Researcher: How does a nanobody hold on to a surface where greasy side chains lie among acidic ones? That is the problem posed by this site on an HdeA/HdeB family protein from Pontixanthobacter.

The target sequence is: MLNTFKYLPLVVAAAFAVPAAAQSDEEIYEGGVNCGALHSYISGALQDADEQAAGQAFESATRFFMLALVRNEETAENDMQKIVDSLIERIEGMESDTEIEEFIAAGIKRCEAFRESVAEEYDAIEFEDEAQEEPQAEE

The starting nanobody is: EVQLVESGGGLVQTGDSLRLSCAASGSISSLKVAAWFRQAPGKQRELVARVIFADFTHYADFAKVRFTISRDTAKQTVYLQMSSLRPEDTAVYYCAVYSGRRLYWGQGTQVTVSS

The predicted pose of the binder on its target:
């Protein structure tokens, strides 16, 4: 079976070159910027339709971005912005809503595999709601 | 050591505007991932707004129309512009910033909105 990766535009192919089982800092960085960009796009697209889902996508985008940021603070923002710009351009060029939905669903599936492969680090990222000990007395 | 200092709080009237600032010092070189939270007396701390790369933002429902988060990375400062303030906005406002995998909090600035 031929590598379907070759049939994507170079920019989009690079944007979705997400390793299914990331092992190195370079692989984790790449997955972080690509999956962060995808979830940022999803969050923006859902803001008016389903704010709760948009917030969850924003949290995912943040966690993925943090995986990349800790590995290279100098490049992570620019690389992620380039990928977001590429996603928007690719989606605007698609002929149907079905094509767009399939493209997004495939990206989510790859990002879920990546997240599972780095789950220990991903889940260990301290999140805003967990920064302080909460008093038990108010329950 | 990372230190965050909020400022700009105070006593204001219903309908007023107020701009909160959060200045970072120490080893933080940029404020790429930041947030504002608030805590009213007797309530749990709640999200107000977040910002990540390229000023991509997310707001709680109560803040969507009236509040704006922004950052000035050259000044290492995060802002919360609040407009059309209401008594229910009375709270201590905290900024939070990621550095590495850790979340750092300021000490808070009090905002009190009177009728």
């Amino acid at each position: 079976m031929l590598n379907t990766f070759k049939y994507l535009p170079l920019v989009v192919a690079a944007a979705f070159a997400v390793p299914a089982a990331a092992q190195s800092d370079e692989e984790i960085y790449e997955g972080g910027v690509n999956c962060g960009a995808l979830h940022s796009y999803i969050s923006g697209a859902l803001q008016d339709a389903d704010e709760q889902a948009a917030g969850q996508a924003f949290e995912s985008a943040t966690r993925f971005f943090m995986l990349a940021l800790v590995r290279n603070e100098e490049t992570a923002e620019n690389d992620m912005q380039k990928i977001v710009d590429s996603l928007i351009e690719r989606i605007e060029g698609m002929e149907s809503d079905t094509e767009i939905e399939e493209f997004i669903a495939a990206g989510i599936k790859r990002c879920e595999a990546f997240r599972e492969s780095v789950a220990e680090e991903y889940d260990a990222i301290e999140f805003e709601d967990e920064a302080q000990e909460e008093p038990q007395a108010e329950e | 050591e990372v230190q965050l200092v909020e400022s700009g709080g105070g006593l204001v009237q219903t309908g007023d505007s107020l701009r909160l600032s959060c200045a970072a010092s120490g080893s933080i070189s940029s404020l790429k991932v930041a947030a504002w939270f608030r805590q009213a007396p007797g309530k749990q701390r709640e999200l107000v707004a977040r910002v990540i790369f390229a000023d991509f933002t997310h707001y709680a429902d109560f803040a969507k129309v009236r509040f704006t988060i922004s950052r000035d990375t050259a000044k290492q400062t995060v802002y919360l512009q609040m407009s059309s303030l209401r008594p229910e906005d009375t709270a201590v406002y905290y900024c939070a910033v990621y550095s590495g995998r850790r979340l750092y909090w300021g000490q808070g600035t009090q905002v009190t909105v009177s009728s």

Modeller: All structures and binding outcomes here are computed, with no experiment behind them. Numbering runs sequentially along each chain, not by an antibody scheme. The target's helices present F58, F65, M66 and M80, along with acids such as E51 and E77, and a further acidic stretch includes E126 and E128. The binder's CDR1 and CDR2 meet the helices, while CDR3 lies along that stretch. Each candidate is compared with the template, the best design so far.

Researcher: Any binding benefit from I52->Y with F53->M in the binder's CDR2?

Modeller: None, the pair is a predicted liability. Y52 hydrogen-bonds to the target's S40 and reaches A61 and M80, but gives up T62. M53 keeps much of the phenylalanine's pocket while losing S40 and V84. Poorer packing may outweigh the new bond, though neither substitution can be blamed alone.

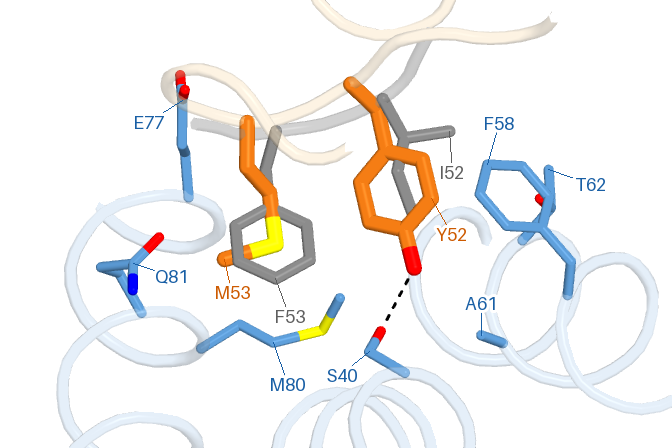
I52->Y and F53->M near the target's S40, F58, T62 and M80, with old side chains gray, new ones orange and target residues blue. In every panel, a dashed line is a polar contact in that particular model; the discussion ignores those that don't recur across predictions.

Researcher: Does L103->M in CDR3 undermine what the template does well?

Modeller: No, it keeps pace in the predictions. The side chain shifts from the target's E126 to F127 and E128, while the backbone hydrogen bond to E126 survives. Methionine seems a fair stand-in, but the template keeps leucine.

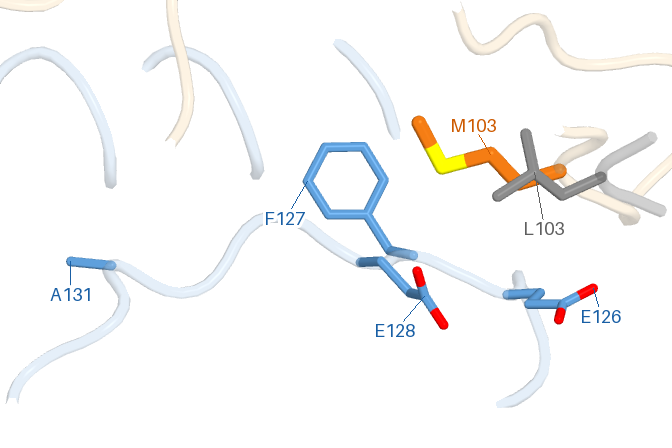
L103->M beside the target's E126, F127 and E128.

Researcher: Give a verdict on K32->N in CDR1 with R101->L in CDR3: tighter, looser or the same?

Modeller: Tighter, as modelled. N32 replaces a salt bridge to the target's E77 with a hydrogen bond, keeps L69 and adds F65. L101 gives up a salt bridge to E121 and a backbone bond to E126, but gains the hydrophobic M66 and V70. Those two salt bridges appear dispensable. The substitutions share the credit and both enter the template.

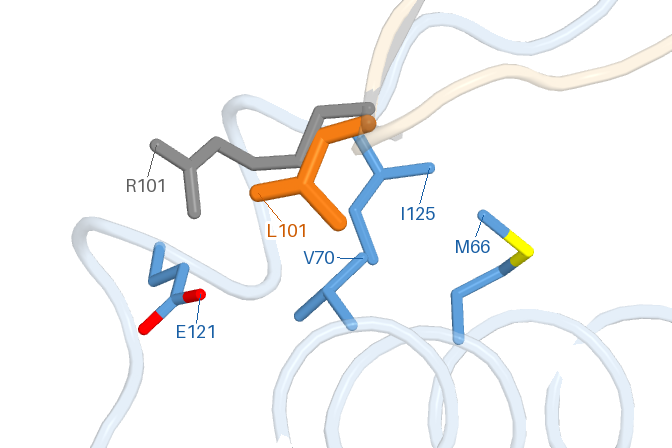
R101->L among the target's M66, V70, E121 and I125.

Researcher: How does L101->D alter the interaction?

Modeller: The predicted interaction is diminished. Leucine lies against the target's M66, V70, E121 and I125, whereas aspartate only grazes V70. A carboxylate is probably unwelcome between hydrophobic residues and nearby glutamates.

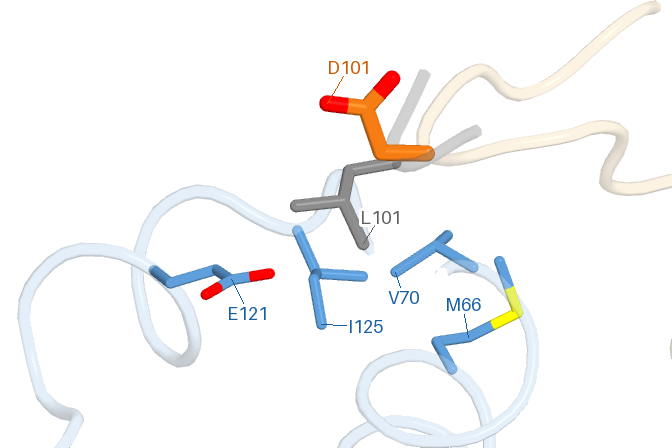
L101->D with the target's M66, V70, E121 and I125.

Researcher: Does L101->V with L103->H gain or lose affinity?

Modeller: It loses a great deal of predicted affinity, and the binder has no reliable placement. Valine shortens the side chain that reaches the target's M66 and V70, and histidine puts a polar ring where the backbone bonds to E126. Either could be responsible.

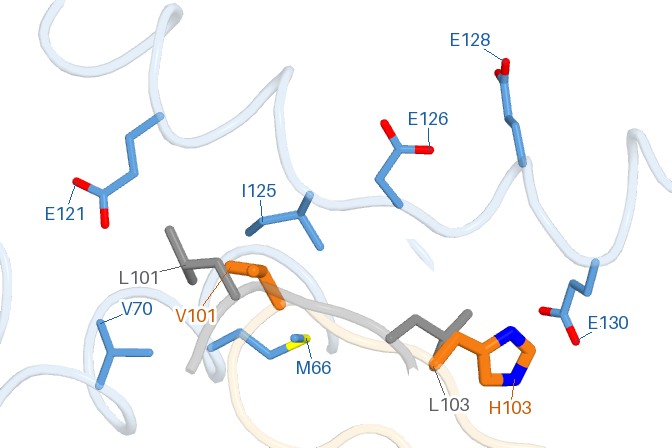
L101->V and L103->H near the target's M66, V70, I125 and E126.

Researcher: Verdict on F53->R?

Modeller: Severely detrimental in the model, with no trustworthy bound arrangement. F53 nestles among the target's F65, E77, M80 and Q81. Arginine might look like a partner for E77, but it would probably bury a charge in a pocket suited to a nonpolar ring.

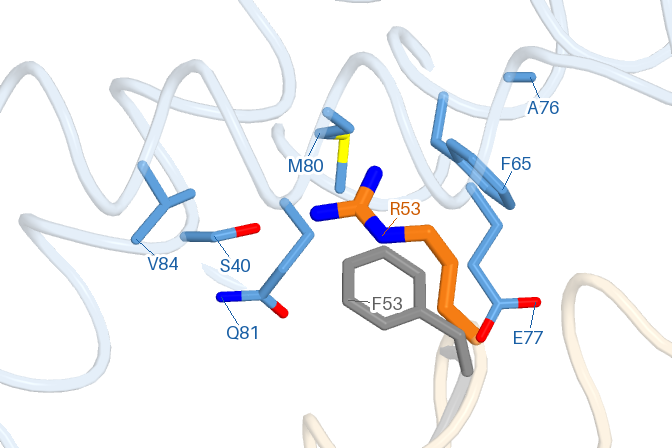
F53->R laid onto the earlier design's pose, near the target's F65, E77, M80 and Q81.

Researcher: Any binding benefit from H58->D in CDR2 with L103->I?

Modeller: None. The pair is a major predicted liability, and the complex becomes uncertain. The binder's H58 rests on the target's G55 and F58, so aspartate would remove a ring and bring negative charge near E51. Isoleucine adds branching beside the backbone that bonds to E126. Their effects cannot be separated.

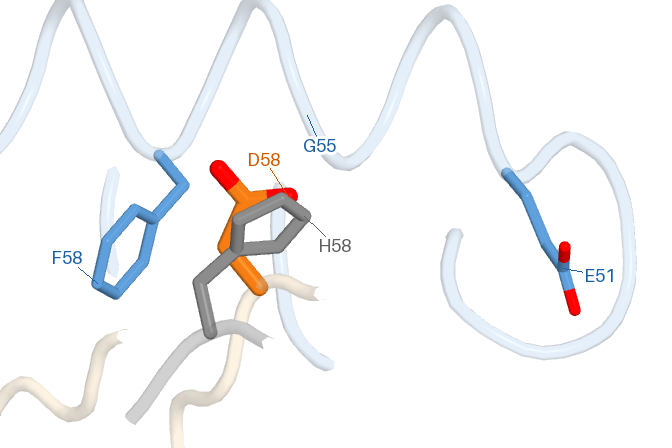
H58->D beside the target's E51, G55 and F58.

Researcher: Does R50->T in CDR2 undermine the template?

Modeller: Yes, it undermines predicted binding. Arginine spans the target's F58 and F127, while threonine reaches only F58. The binder's I52 also loses the target's A61. Both length and positive charge may matter this close to the acidic stretch.

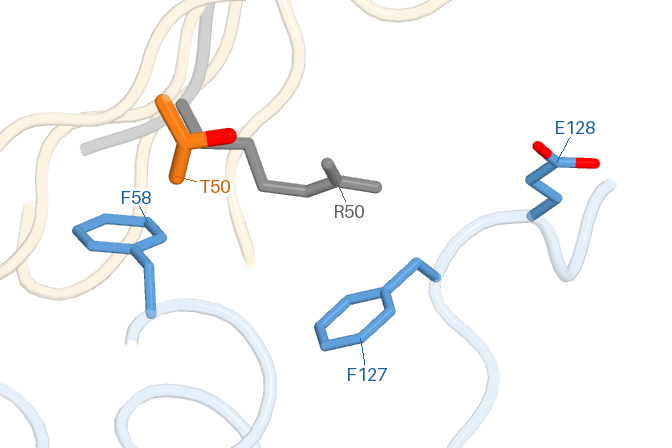
R50->T with the target's F58, F127 and E128.

Researcher: Tighter, looser or the same for A54->R in CDR2?

Modeller: About the same, by prediction. Alanine only brushes the target's E77. R54 makes a backbone hydrogen bond to it, another hydrogen bond to N78, and contact with Q81. Exposed polar bonds compete with water, which may be why they add so little. Alanine stays.

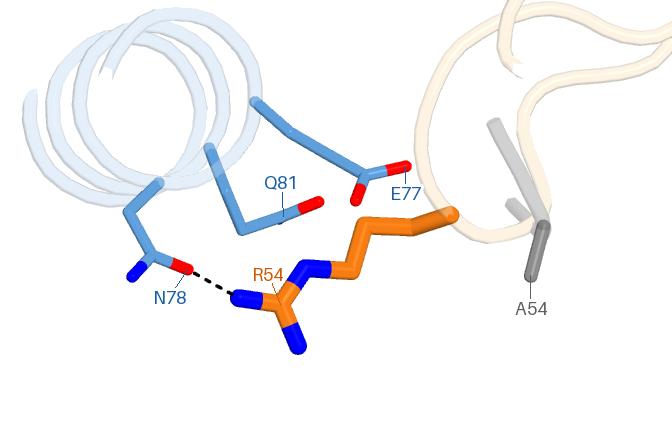
A54->R near the target's E77, N78 and Q81.

Researcher: How does L103->Y alter the interaction?

Modeller: The modelled interaction is greatly diminished. Leucine contributes a backbone bond to the target's E126. Tyrosine lies along E126, F127 and E128 and bonds to the backbone of the first two. Elsewhere, however, the binder's Y98 and K64 lose hydrogen bonds to the target's backbone at E126 and Q47. The ring may be accommodated at its neighbours' expense.

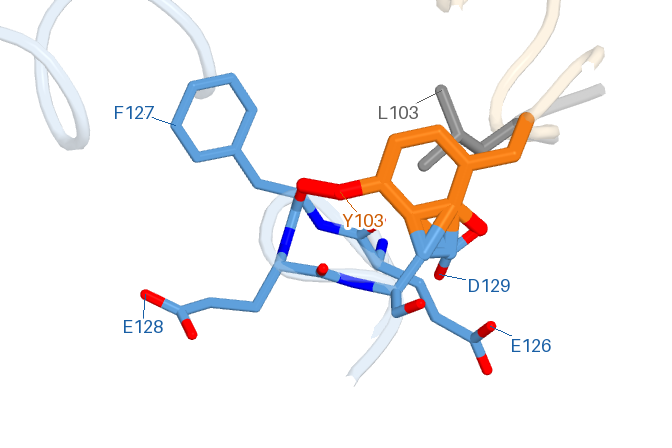
L103->Y along the target's E126, F127 and E128.

Researcher: Does G100->Y with L103->K, both in CDR3, gain or lose affinity?

Modeller: It loses heavily in predicted affinity, leaving no dependable docking. G100 skims the target's M66 and V70, where tyrosine might crowd the helix or restrict the loop. Lysine adds charge at the position bonded to E126. Which matters more is unresolved.

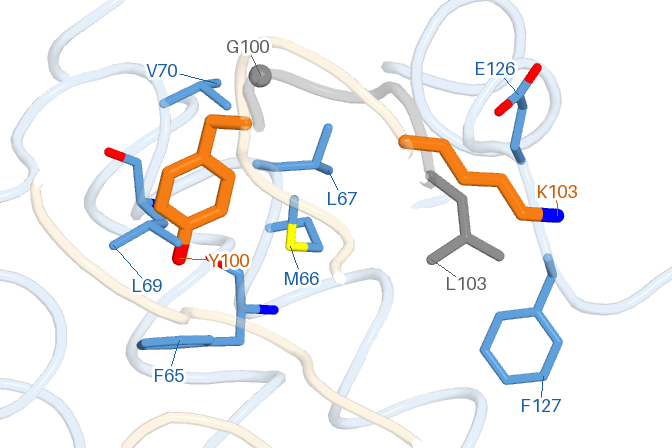
G100->Y and L103->K laid onto the earlier design's pose, near the target's M66, V70, E126 and F127.

Researcher: Verdict on V33->N in CDR1?

Modeller: Strongly detrimental, as computed, and the binder cannot be placed with confidence. Valine sits against the target's F65 and M66. An amide there would probably shed water without finding replacement hydrogen bonds.

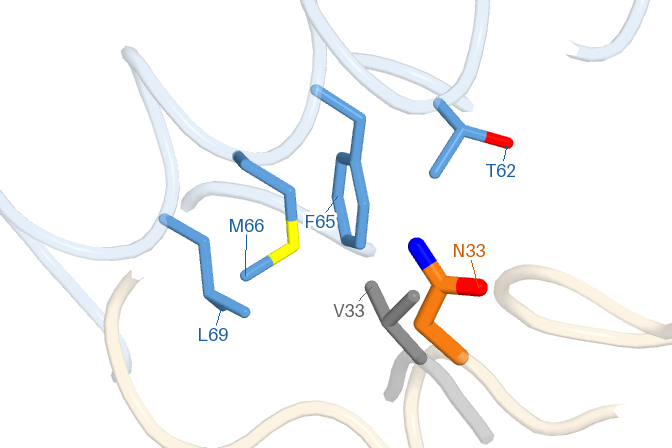
V33->N facing the target's T62, F65 and M66.

Researcher: Any binding benefit from I52->L with L101->S?

Modeller: Yes, a predicted benefit. L52 keeps the target's F58 and T62, and exchanges A61 for F65 and M80. S101 gives up leucine's packing and only lightly meets M66, V70 and E126, so a hydrophobic side chain seems unnecessary there. The binder's H58 also gains a hydrogen bond to the target's Q47. Both substitutions join the template, with their separate contributions unknown.

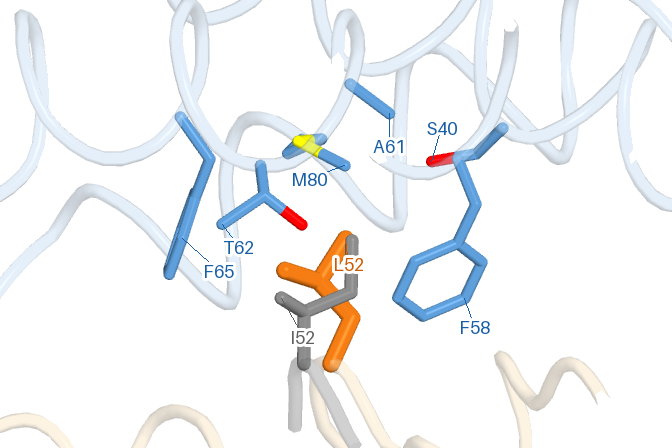
I52->L among the target's F58, A61, T62, F65 and M80.

Researcher: Does V33->P undermine the template?

Modeller: No, it builds on it in the predictions. In this template valine contacts the target's F65, while proline reaches both F65 and M66. Its compact, nonpolar ring suits that surface and may also stiffen CDR1. P33 is carried forward.

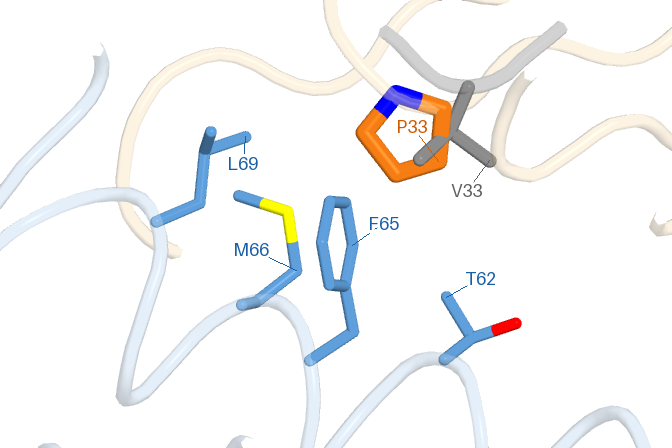
V33->P against the target's F65 and M66.

Researcher: Tighter, looser or the same for F53->G?

Modeller: Looser, as modelled. Without the ring, contact with the target's F65 disappears, and E77 and M80 are only grazed. The binder's N32 picks up F65 and a hydrogen bond to E77, but apparently cannot make up for the vacated pocket.

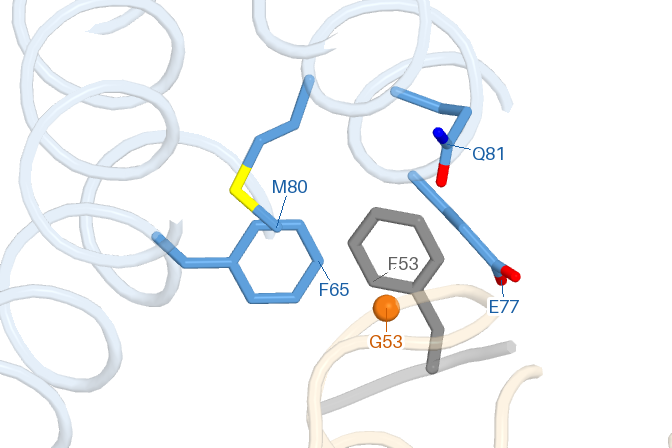
F53->G with the target's F65, E77, M80 and Q81.

Researcher: How does R50->W alter the interaction?

Modeller: The computed interaction is diminished. Tryptophan still spans the target's F58 and F127, but lacks the salt bridge that R50 makes to E128 in this template. The binder's R45 takes up that bridge, while its H58 loses the target's E51. Together with the threonine result, this suggests that reach alone is insufficient and the charge helps.

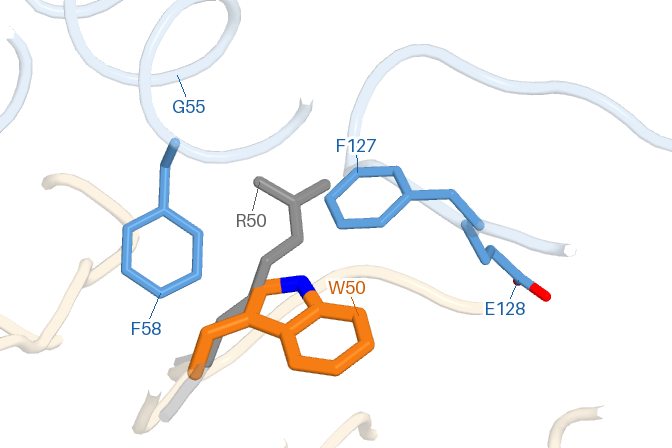
R50->W near the target's F58, F127 and E128.

Researcher: Does T57->W in CDR2 gain or lose affinity?

Modeller: It loses predicted affinity by a wide margin. Both side chains make only glancing contact with the target's Q47 and F58, so local contacts do not explain it. The binder's P33 slips from the target's F65 and M66 toward T62, hinting that the added bulk changes how the binder sits.

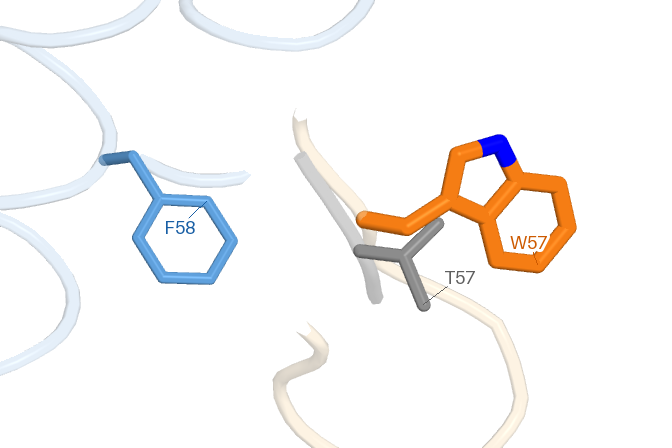
T57->W near the target's F58.

Researcher: Verdict on L52->I?

Modeller: Beneficial, by prediction, and it becomes the template. Leucine now touches the target's F58, A61 and T62. Isoleucine keeps these and adds F65, while the binder's P33 gains T62. Its branching seems to fit better here. That hints that S101 drove the earlier paired gain, although the arrival of P33 leaves this uncertain.

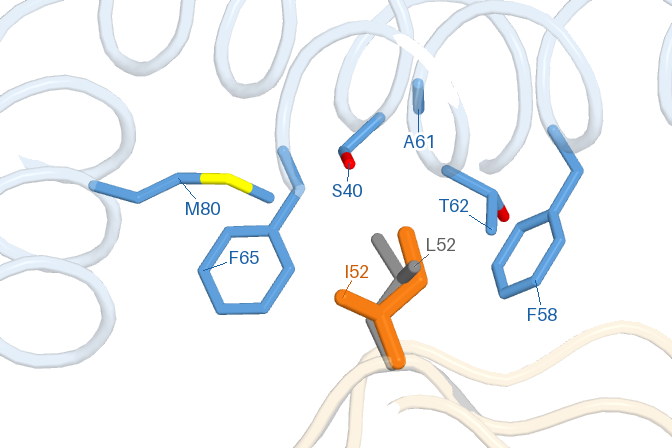
L52->I among the target's F58, A61, T62 and F65.

Researcher: Which design comes out best overall?

Modeller: This one, carrying K32->N, V33->P and R101->S, with position 52 back at isoleucine. Its interface is confidently modelled, and its predicted binding is far better than the starting design's.

Its sequence is: EVQLVESGGGLVQTGDSLRLSCAASGSISSLNPAAWFRQAPGKQRELVARVIFADFTHYADFAKVRFTISRDTAKQTVYLQMSSLRPEDTAVYYCAVYSGSRLYWGQGTQVTVSS

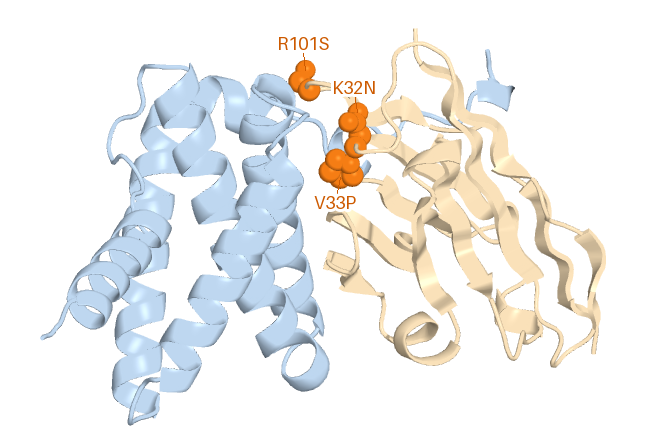
The whole final complex, with the target pale blue, the binder pale orange and side chains that differ from the start as orange spheres.

Researcher: What does this target want from a binder?

Modeller: The predictions favor a close-fitting nonpolar core: the binder's P33, I52 and F53 covering the target's F58, T62, F65, M66 and M80. Around it, they favor keeping R50 across the target's F58 and F127, and the binder's H58 bonded to Q47 and E51. In CDR3, Y98 lies against the target's M66 and I125, while a small, neutral S101 and leucine at 103 bond through their backbones to E126. Methionine is tolerated at 103, and N32 is acceptable, though never assessed alone.

They disfavor an amide at 33, arginine or glycine at 53, replacing R50 with threonine or tryptophan, an acid at 101, and bulky aromatics at 57 or 103. Despite the target's acidity, they favor fit over simply adding positive charge.